The target was a DUF4440 domain-containing protein from Pseudoxanthomonas, possibly just one domain of the full protein. Its binding site lay across several strands and their adjoining loops, where exposed hydrophobic side chains were bordered by acidic ones.

Target sequence: MKWTMRTSIALLLVFACGIAEARPVDADADFSAFLSRWREAIVANDAEAVAGMTQVPFLFEGEPRDRADVARTVVPALLTSDVRRCLHTAPPLREDDRYVLSCVPYLFYLGRIDGQWRWVEFAADGEG

The starting design, a helical minibinder of 65 residues: NKELIKILYEYQPIIQQKLFQEFRKELKKQGGNKKAQKKKRRKFLIFLKKMFDKMKEKIEKILLA

In silico complex, binder last:
């Protein structure tokens, strides 16, 4: 109990320090615009739009998928209603030159290919 | 207390990013092969999201009760 309260208080203090340093801003306006479009397609359950924002070949179940397979197979299998809801609000984290969104049990990687942001990879629960 | 919850949600990306960066620094000190480090990083990303989701749920119950 007391340890949990101290942990919560410490997180609130980190919030205060974050306010003093400057709020995080998306350093990449192109990424923010892409993320909004990607989320919009996901919330609408628009598999063709999502596939259009996906880098192909896209590895899924051990096989490289073309854009039609992403729309027909990958999107329906991965982007269930719970996952779509999570992706709508999950905060992206920067990892090297990519962003990652975590929606259990998956990680969704967004990367820039030839000047354009795309969905480039997913990973399940810690397996490599 | 809704204002505090809104601030927590607004700063979650900053805090998560900093925690992830610190985790990566500590992981590099441990060494190991790149595949093992990638697996640990991915597990931490999933854990971090779970932790913040649970923390937000608990805080909402306490502050709105």
């Amino acid at each position: 109990m007391k340890w949990t309260m101290r942990t919560s208080i410490a997180l609130l203090l980190v919030f205060a320090c974050g306010i003093a340093e400057a709020r995080p801003v998306d350093a990449d306006a192109d990424f923010s615009a892409f993320l909004s479009r990607w989320r919009e397609a996901i919330v609408a359950n628009d598999a063709e739009a999502v596939a259009g924002m996906t880098q192909v070949p896209f590895l899924f179940e051990g096989e490289p998928r073309d854009r039609a397979d992403v729309a027909r197979t990958v999107v329906p299998a991965l982007l269930t209603s719970d996952v779509r809801r999570c992706l709508h609000t999950a905060p992206p984290l920067r990892e090297d030159d990519r962003y990652v969104l975590s929606c259990v049990p998956y990680l969704f990687y967004l990367g820039r290919i030839d000047g354009q942001w795309r969905w480039v990879e997913f990973a399940a629960d810690g397996e490599g | 207390n809704k204002e505090l919850i809104k601030i927590l949600y607004e700063y979650q990306p900053i805090i998560q990013q900093k925690l992830f960066q610190e985790f990566r620094k500590e992981l590099k000190k441990q060494g190991g092969n790149k595949k093992a480090q990638k697996k640990k990083r991915r597990k931490f990303l999933i854990f971090l999201k779970k932790m913040f989701d649970k923390m937000k749920e608990k805080i909402e119950k306490i502050l709105l009760a």

All structures and binding effects here are model predictions, and experiments might show otherwise.

At the start, the binder's first helix ran along target Pro91, Leu93, Arg94, Glu95 and Asp96. Its second helix covered target Val100, Leu107 and Tyr109 and paired arginines with target Glu95 and Glu121. Each trial altered the best binder so far, called the template.

Trial 1 changed isoleucine 15 to leucine, at a first-helix position with no steady target contact. Predicted binding hardly moved, and the template stayed. The leucine rested against target Phe15, while binder Phe20 left target Leu93, so one hydrophobic contact may simply have replaced another.

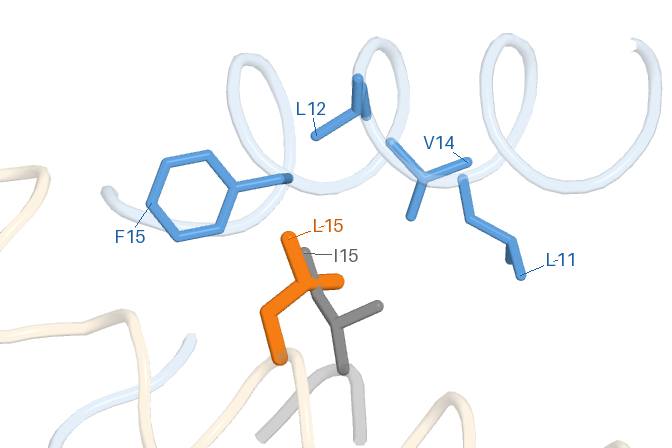
Isoleucine 15 to leucine, with the old side chain gray, the new one orange, and target Leu11, Leu12, Val14 and Phe15 blue. Dashes in these pictures mark polar contacts in a single prediction; the text follows the consensus of the predictions, so the two can differ.

Trial 2 changed phenylalanine 52 to tyrosine in the second helix, where the ring had no consistent partner on the target. This was a far poorer predicted binder and was dropped. Both the tyrosine and binder Lys49 met target Pro91, but binder Gln16 and Arg42 lost their packing on target Leu93 and Tyr109, respectively. In this background, accommodating the hydroxyl may have disturbed more useful contacts.

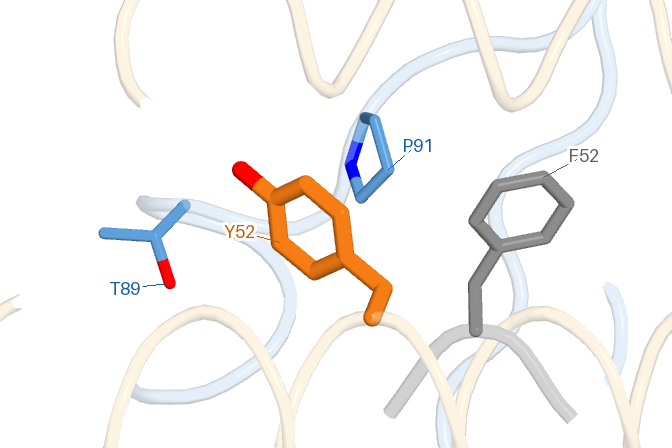
Phenylalanine 52 to tyrosine, beside target Thr89 and Pro91.

In trial 3 the edit was tyrosine 11 to glutamine, replacing a first-helix residue that had no regular contact with the target. By the model, the variant was more likely to bind, and it became the template. The glutamine lay against target Phe15 and binder Lys49 reached target Pro91, although binder Phe20 left target Leu93. A slimmer, flexible side chain perhaps let the helix settle more comfortably.

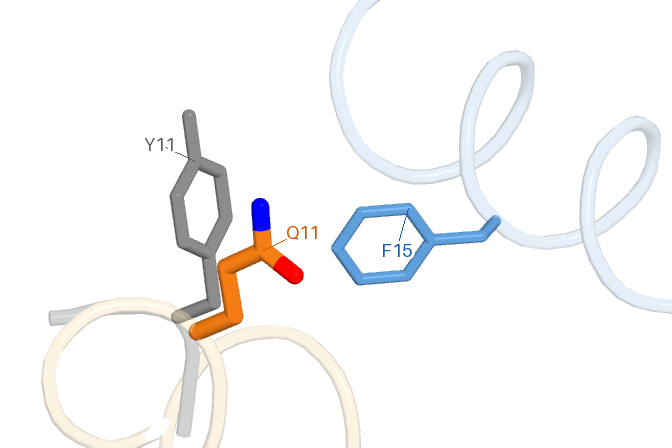
Tyrosine 11 to glutamine near target Phe15, with the old binder laid onto the new pose.

Trial 4 combined proline 13 to serine, arginine 41 to glutamine, arginine 42 to lysine and lysine 49 to aspartate. The proline had touched target Pro91, and the lysine target Ala90, Pro91 and Ser102. Arg41 had formed a salt bridge with target Glu95, while Arg42 had lain across target Leu107, Tyr109 and Ala123, hydrogen bonding to Tyr109 and pairing with Glu121. The model made this variant far less likely to bind, and it was discarded. No reliable pose emerged. Removing positive charge opposite an acidic surface was a plausible cause, though no single edit could be blamed.

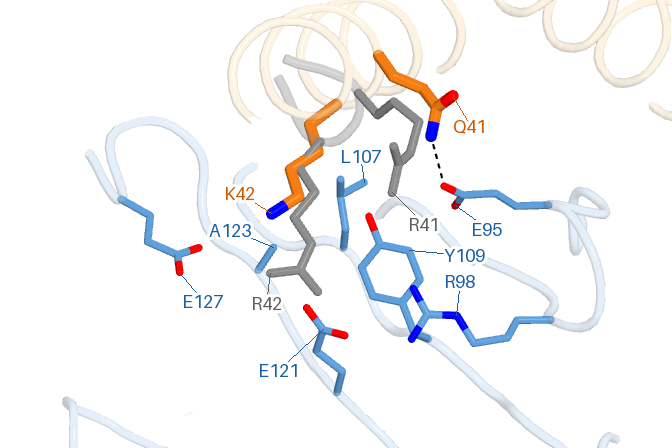
Arginine 42 to lysine and arginine 41 to glutamine, among target residues including Glu95, Leu107, Tyr109 and Glu121.

Trial 5 made glutamine 16 to methionine, leucine 45 to valine, methionine 51 to lysine and phenylalanine 52 to tyrosine. The glutamine had touched target Leu93 and the leucine target Val100 and Leu107; the others had no steady partners. The result was a better predicted binder, and all four edits entered the template. Met16 spanned target Pro91 and Leu93, Val45 met target Leu93 and Val100, and Tyr52 rested on target Pro91. Binder Lys51 stayed free, binder Lys56 hydrogen bonded to target Thr89, and packing on target Phe15 and Ala123 lapsed. Fuller hydrophobic coverage around the target's proline may have helped. Since the same tyrosine had hurt alone, its effect apparently depended on the surrounding sequence.

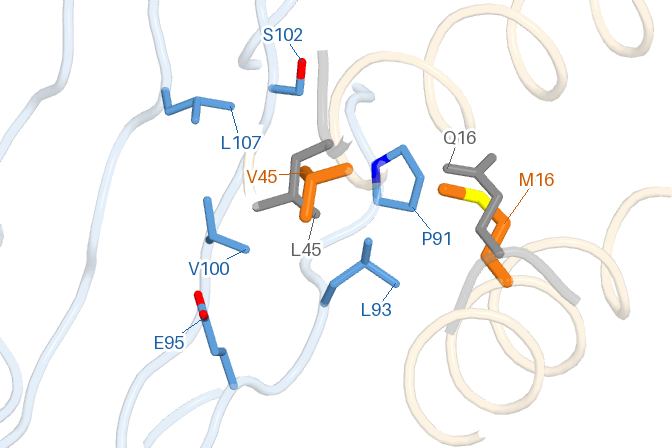
Leucine 45 to valine and glutamine 16 to methionine, with target residues including Pro91, Leu93, Val100 and Leu107.

Trial 6 changed isoleucine 14 to aspartate, at a first-helix position without a lasting target contact. It gave a much poorer predicted binder and was not kept. The model could not place it with confidence, so contacts offered no explanation, although aspartate's low helix propensity may have contributed in this setting.

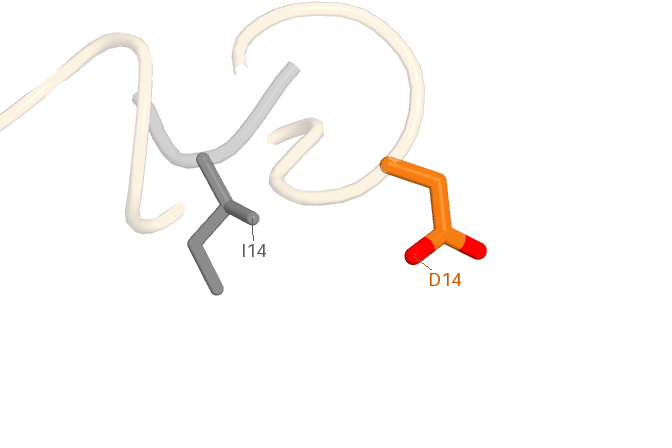
Isoleucine 14 to aspartate, laid onto the earlier design's pose, with no target residue close enough to draw.

Trial 7 took glutamate 10 to glutamine, also on the first helix and clear of the target. The variant was about as likely to bind, by the model, so the template stood. The glutamine found no partner either, suggesting that this charge mattered little.

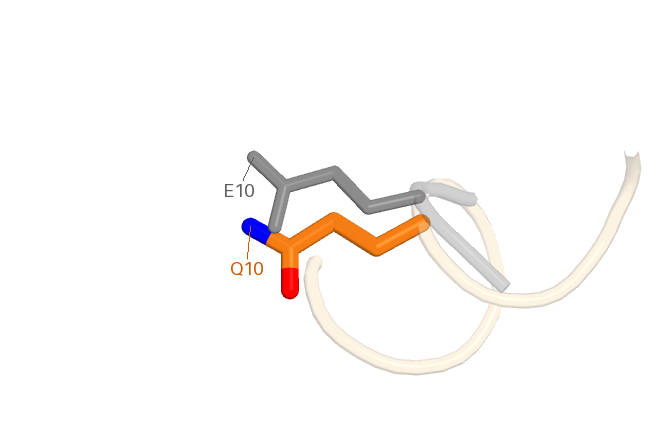
Glutamate 10 to glutamine, with no target residue within drawing range.

In trial 8, tyrosine 52 to glycine removed the ring that lay on target Pro91. The model judged this design less likely to bind, and the tyrosine was retained. Glycine made no steady contact, and the hydrogen bond from binder Lys56 to target Thr89 vanished too. Lost packing and a more flexible helix were both reasonable explanations.

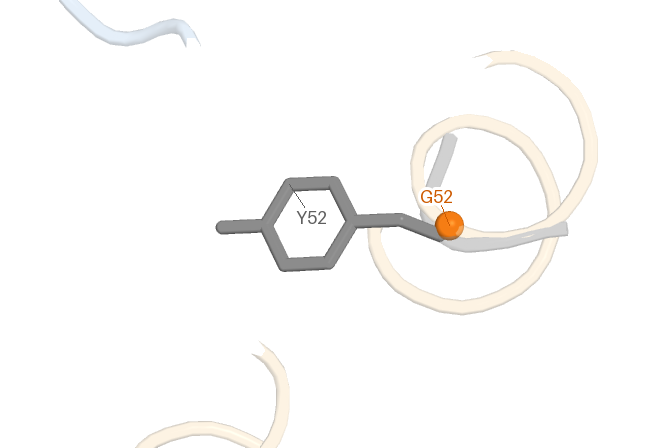
Tyrosine 52 to glycine, with the old binder laid onto the new pose and no target residue near enough to show.

Trial 9 altered the first helix with tyrosine 9 to aspartate, proline 13 to valine, isoleucine 14 to aspartate and isoleucine 15 to leucine. Only the proline had a steady partner, target Pro91. Together they produced a better predicted binder, which became the template. The pose shifted, with Val13 on target Pro91 and Asp14 in a salt bridge with target Arg23, while Asp9 and Leu15 stayed unengaged. Binder Val45 left target Leu93, and binder Lys56 lost its bond to target Thr89. Replacing proline restored a backbone amide hydrogen, which may have steadied the helix enough to accept the previously harmful aspartate, but no variant isolated that effect.

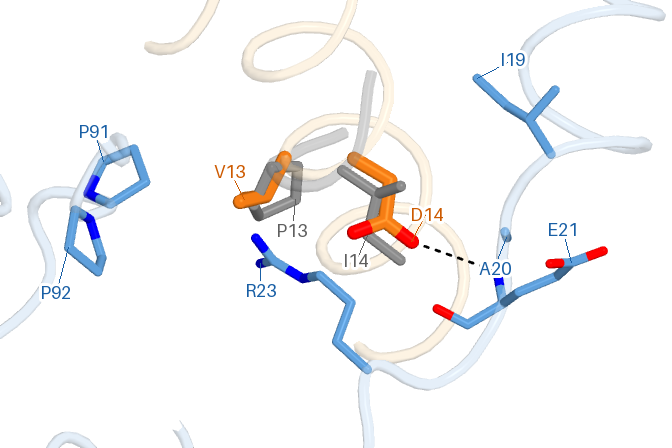
Isoleucine 14 to aspartate and proline 13 to valine near target Ile19, Arg23 and Pro91, with the old binder laid onto the new pose.

Trial 10 brought glutamine 11 to asparagine, aspartate 14 to glutamate, lysine 49 to glutamine and tyrosine 52 to histidine. On the target, the glutamine had grazed Ala16, the aspartate had paired with Arg23, the lysine had covered Ala90, Pro91 and Ser102, and the tyrosine had touched Pro91. This design was far less likely to bind, by the model, and was set aside. In a shifted pose, positions 11 and 14 had no steady contacts, whereas 49 and 52 kept their partners. The lost salt bridge, lost positive charge or smaller ring could each have contributed.

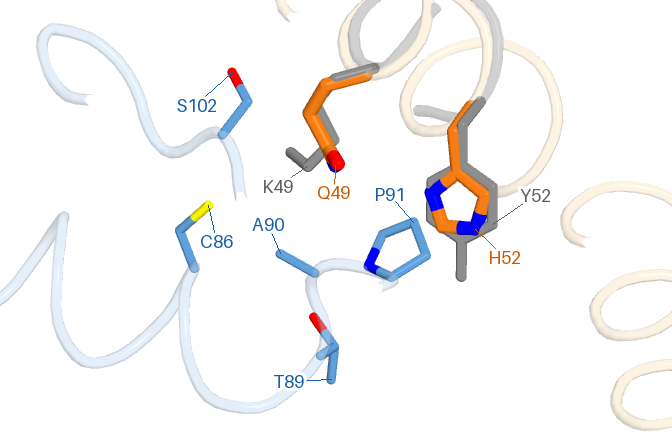
Lysine 49 to glutamine and tyrosine 52 to histidine, with target Cys86, Thr89, Ala90, Pro91 and Ser102.

Trial 11 changed glutamine 12 to alanine, at a first-helix position that by then had no steady target contact. Predicted binding was essentially unchanged, as was the template. The pose moved and the alanine just brushed target Phe15, probably too lightly to matter.

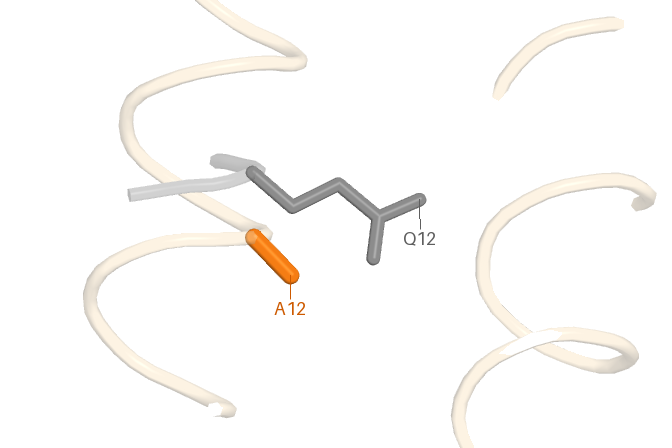
Glutamine 12 to alanine, with no target residue close enough to appear.

Trial 12 joined glutamine 12 to alanine with glutamine 21 to aspartate, arginine 41 to serine and glutamate 60 to lysine. Gln21 had skimmed target Arg94 and Arg41 had paired with target Glu95; the others were free. The variant was neither a better nor a poorer predicted binder and was not adopted. Asp21 formed a salt bridge with target Arg94, and binder Arg24 and Val45 gained packing on target Glu95 and Leu93, respectively. However, Ser41 scarcely reached target Glu95, and binder Arg42 lost its polar bonds to target Tyr109 and Glu121. Gains and losses may have cancelled.

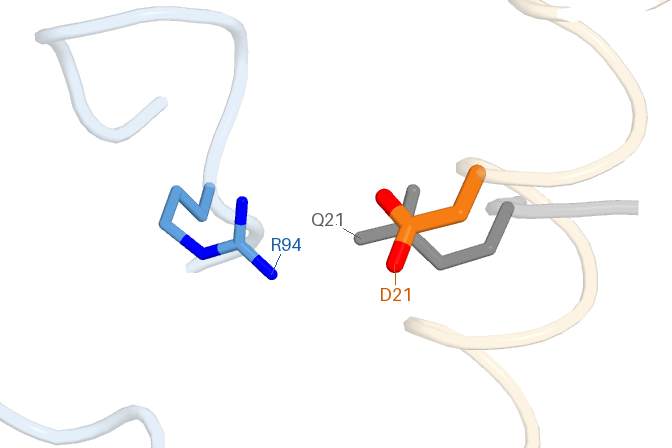
Glutamine 21 to aspartate, beside target Arg94.

The edits in trial 13 were aspartate 14 to alanine, phenylalanine 20 to tyrosine, arginine 41 to lysine and isoleucine 46 to valine. The aspartate had paired with target Arg23, the phenylalanine and arginine had met target Glu95, and the isoleucine had brushed target Ser102, Leu107 and Asp125. By the model, binding was about equally likely, and the template remained. The pose shifted and the salt bridges at binder positions 14 and 41 disappeared, while Tyr20 hydrogen bonded to target Glu95 and Val46 made only glancing contacts. Neither bridge seemed indispensable, though the new bond may have compensated.

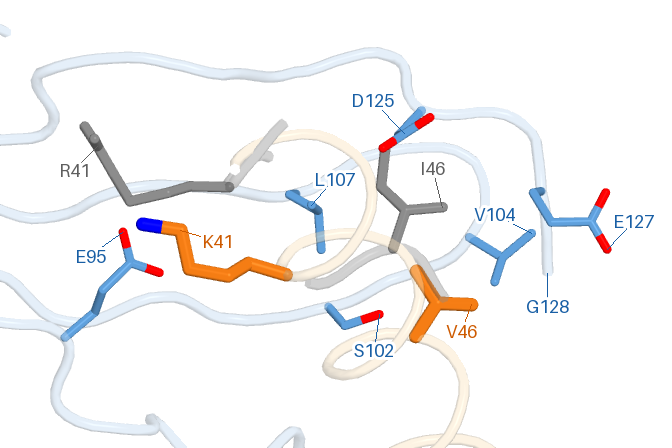
Isoleucine 46 to valine and arginine 41 to lysine, with target residues including Glu95, Ser102, Val104 and Leu107.

Trial 14 changed lysine 56 to methionine, where the second helix lightly touched target Thr89. Predicted binding stayed level, and the edit was left out. The methionine found no steady partner, while a shift in pose returned binder Val45 to target Leu93. The lysine had probably contributed little.

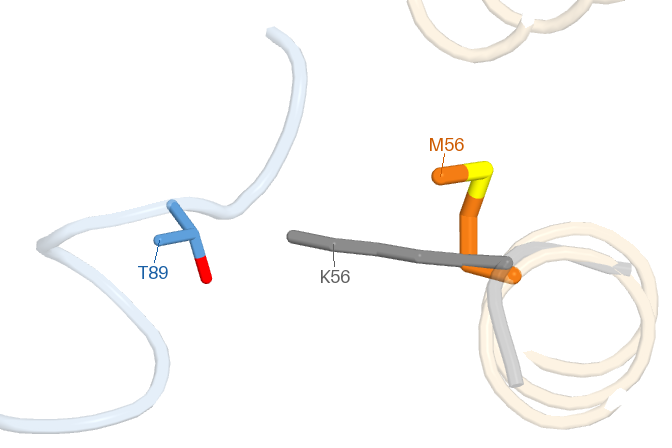
Lysine 56 to methionine, near target Thr89.

Trial 15 combined glutamine 11 to isoleucine, glutamine 17 to tryptophan, lysine 18 to valine and phenylalanine 20 to lysine. Gln17 had lain against target Leu93 and Arg94, hydrogen bonding to the latter's backbone. Gln11 had grazed target Ala16, Lys18 had rested on target Ile19, and Phe20 on target Glu95. A far poorer predicted binder resulted and was rejected. Its placement was uncertain. Bulky tryptophan might have been unable to reproduce the backbone bond, but the other edits were also suspects.

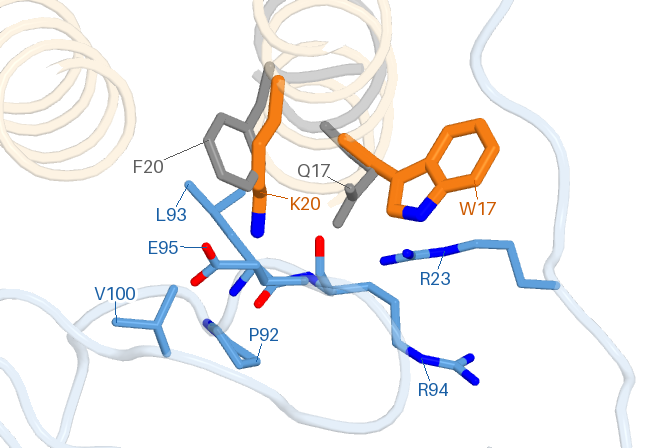
Glutamine 17 to tryptophan and phenylalanine 20 to lysine, laid onto the earlier design's pose near target Leu93, Arg94 and Glu95.

Trial 16 made glutamine 11 to asparagine, valine 13 to aspartate, lysine 18 to glutamate and valine 45 to leucine. In order, the old residues had touched target Ala16 (faintly), Pro91, Ile19 and Val100. The model found the variant much less likely to bind, so the template held. Asn11 and Glu18 were disengaged and Asp13 sat on target Pro91, while Leu45 covered target Val100 and Leu107 and binder Phe20 regained target Leu93. A carboxylate against a nonpolar ring, together with the charge reversal at 18, may have outweighed the added packing.

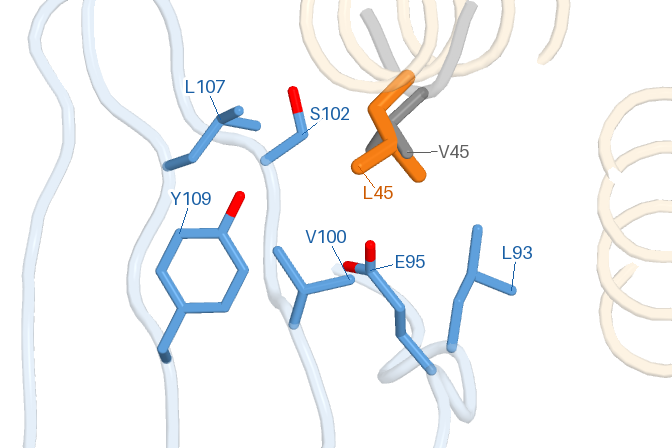
Valine 45 to leucine, among target residues including Leu93, Val100 and Leu107.

Trial 17 introduced leucine 15 to phenylalanine, lysine 18 to leucine, arginine 24 to phenylalanine and valine 45 to alanine. Leu15 had been free, Lys18 had touched target Ile19, Arg24 had paired with target Asp96, and Val45 had covered target Val100. This was a much poorer predicted binder and was not carried forward. Phe15 and Leu18 of the binder had no steady partners, Phe24 merely leaned on target Asp96, and Ala45 only brushed the strands. Binder Phe20 gained target Leu93 and Arg94, apparently too little to offset the lost salt bridge and packing.

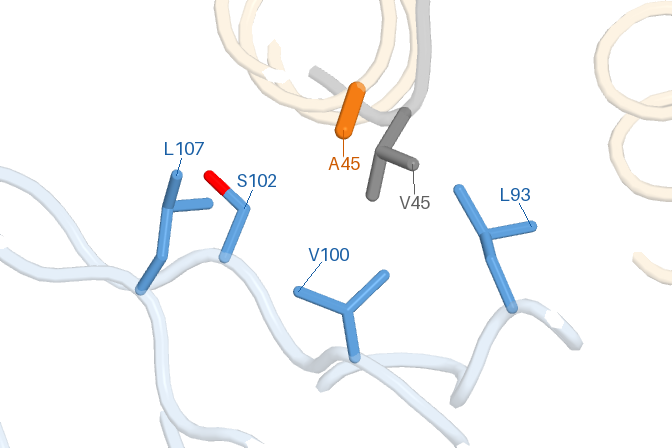
Valine 45 to alanine, with target Leu93, Val100, Ser102 and Leu107.

The best design was the template from trial 9, which carried the edits of trials 3, 5 and 9. It was a far better predicted binder than the start, with a confidently modelled interface.

Final sequence: NKELIKILDEQQVDLMQKLFQEFRKELKKQGGNKKAQKKKRRKFVIFLKKKYDKMKEKIEKILLA

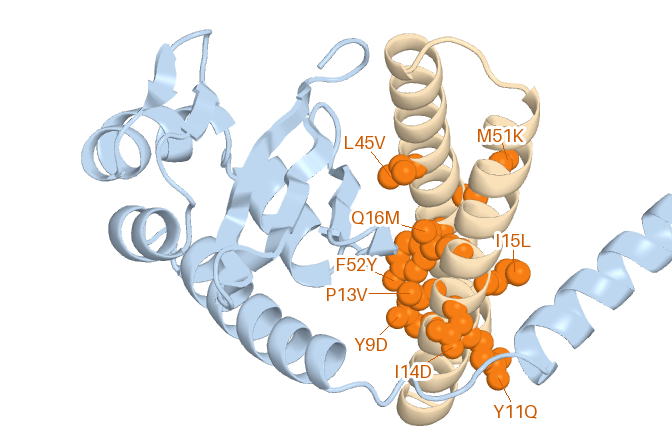
The whole final complex, with the target pale blue, the binder pale orange and side chains that differ from the start as orange spheres.

Overall, the predictions favored nonpolar packing over target Pro91, Leu93 and Val100, supplied by binder Val13, Met16, Val45 and the ring of Tyr52, with the long side chain of Lys49 alongside. Around that patch they favored binder Gln17 bonding to the backbone of target Arg94, Lys18 against target Ile19, Arg24 paired with target Asp96, and Arg42 across target Leu107 and Tyr109 toward Glu121. Most of those preferences were inferred from grouped edits. Single edits supported glutamine over tyrosine at binder position 11 and tyrosine over glycine at 52, and showed tolerance at 10, 12, 15 and 56. The salt bridges from binder positions 14, 41 and even 42 could be traded when other contacts formed.

The predictions disfavored combinations that stripped positive charge from the binder's contact face, put aspartate against target Pro91, or replaced binder Gln17 or Lys18. They also depended on context, since binder Tyr52 and Asp14 each sharply lowered predicted binding when introduced alone, yet both belonged to the best design.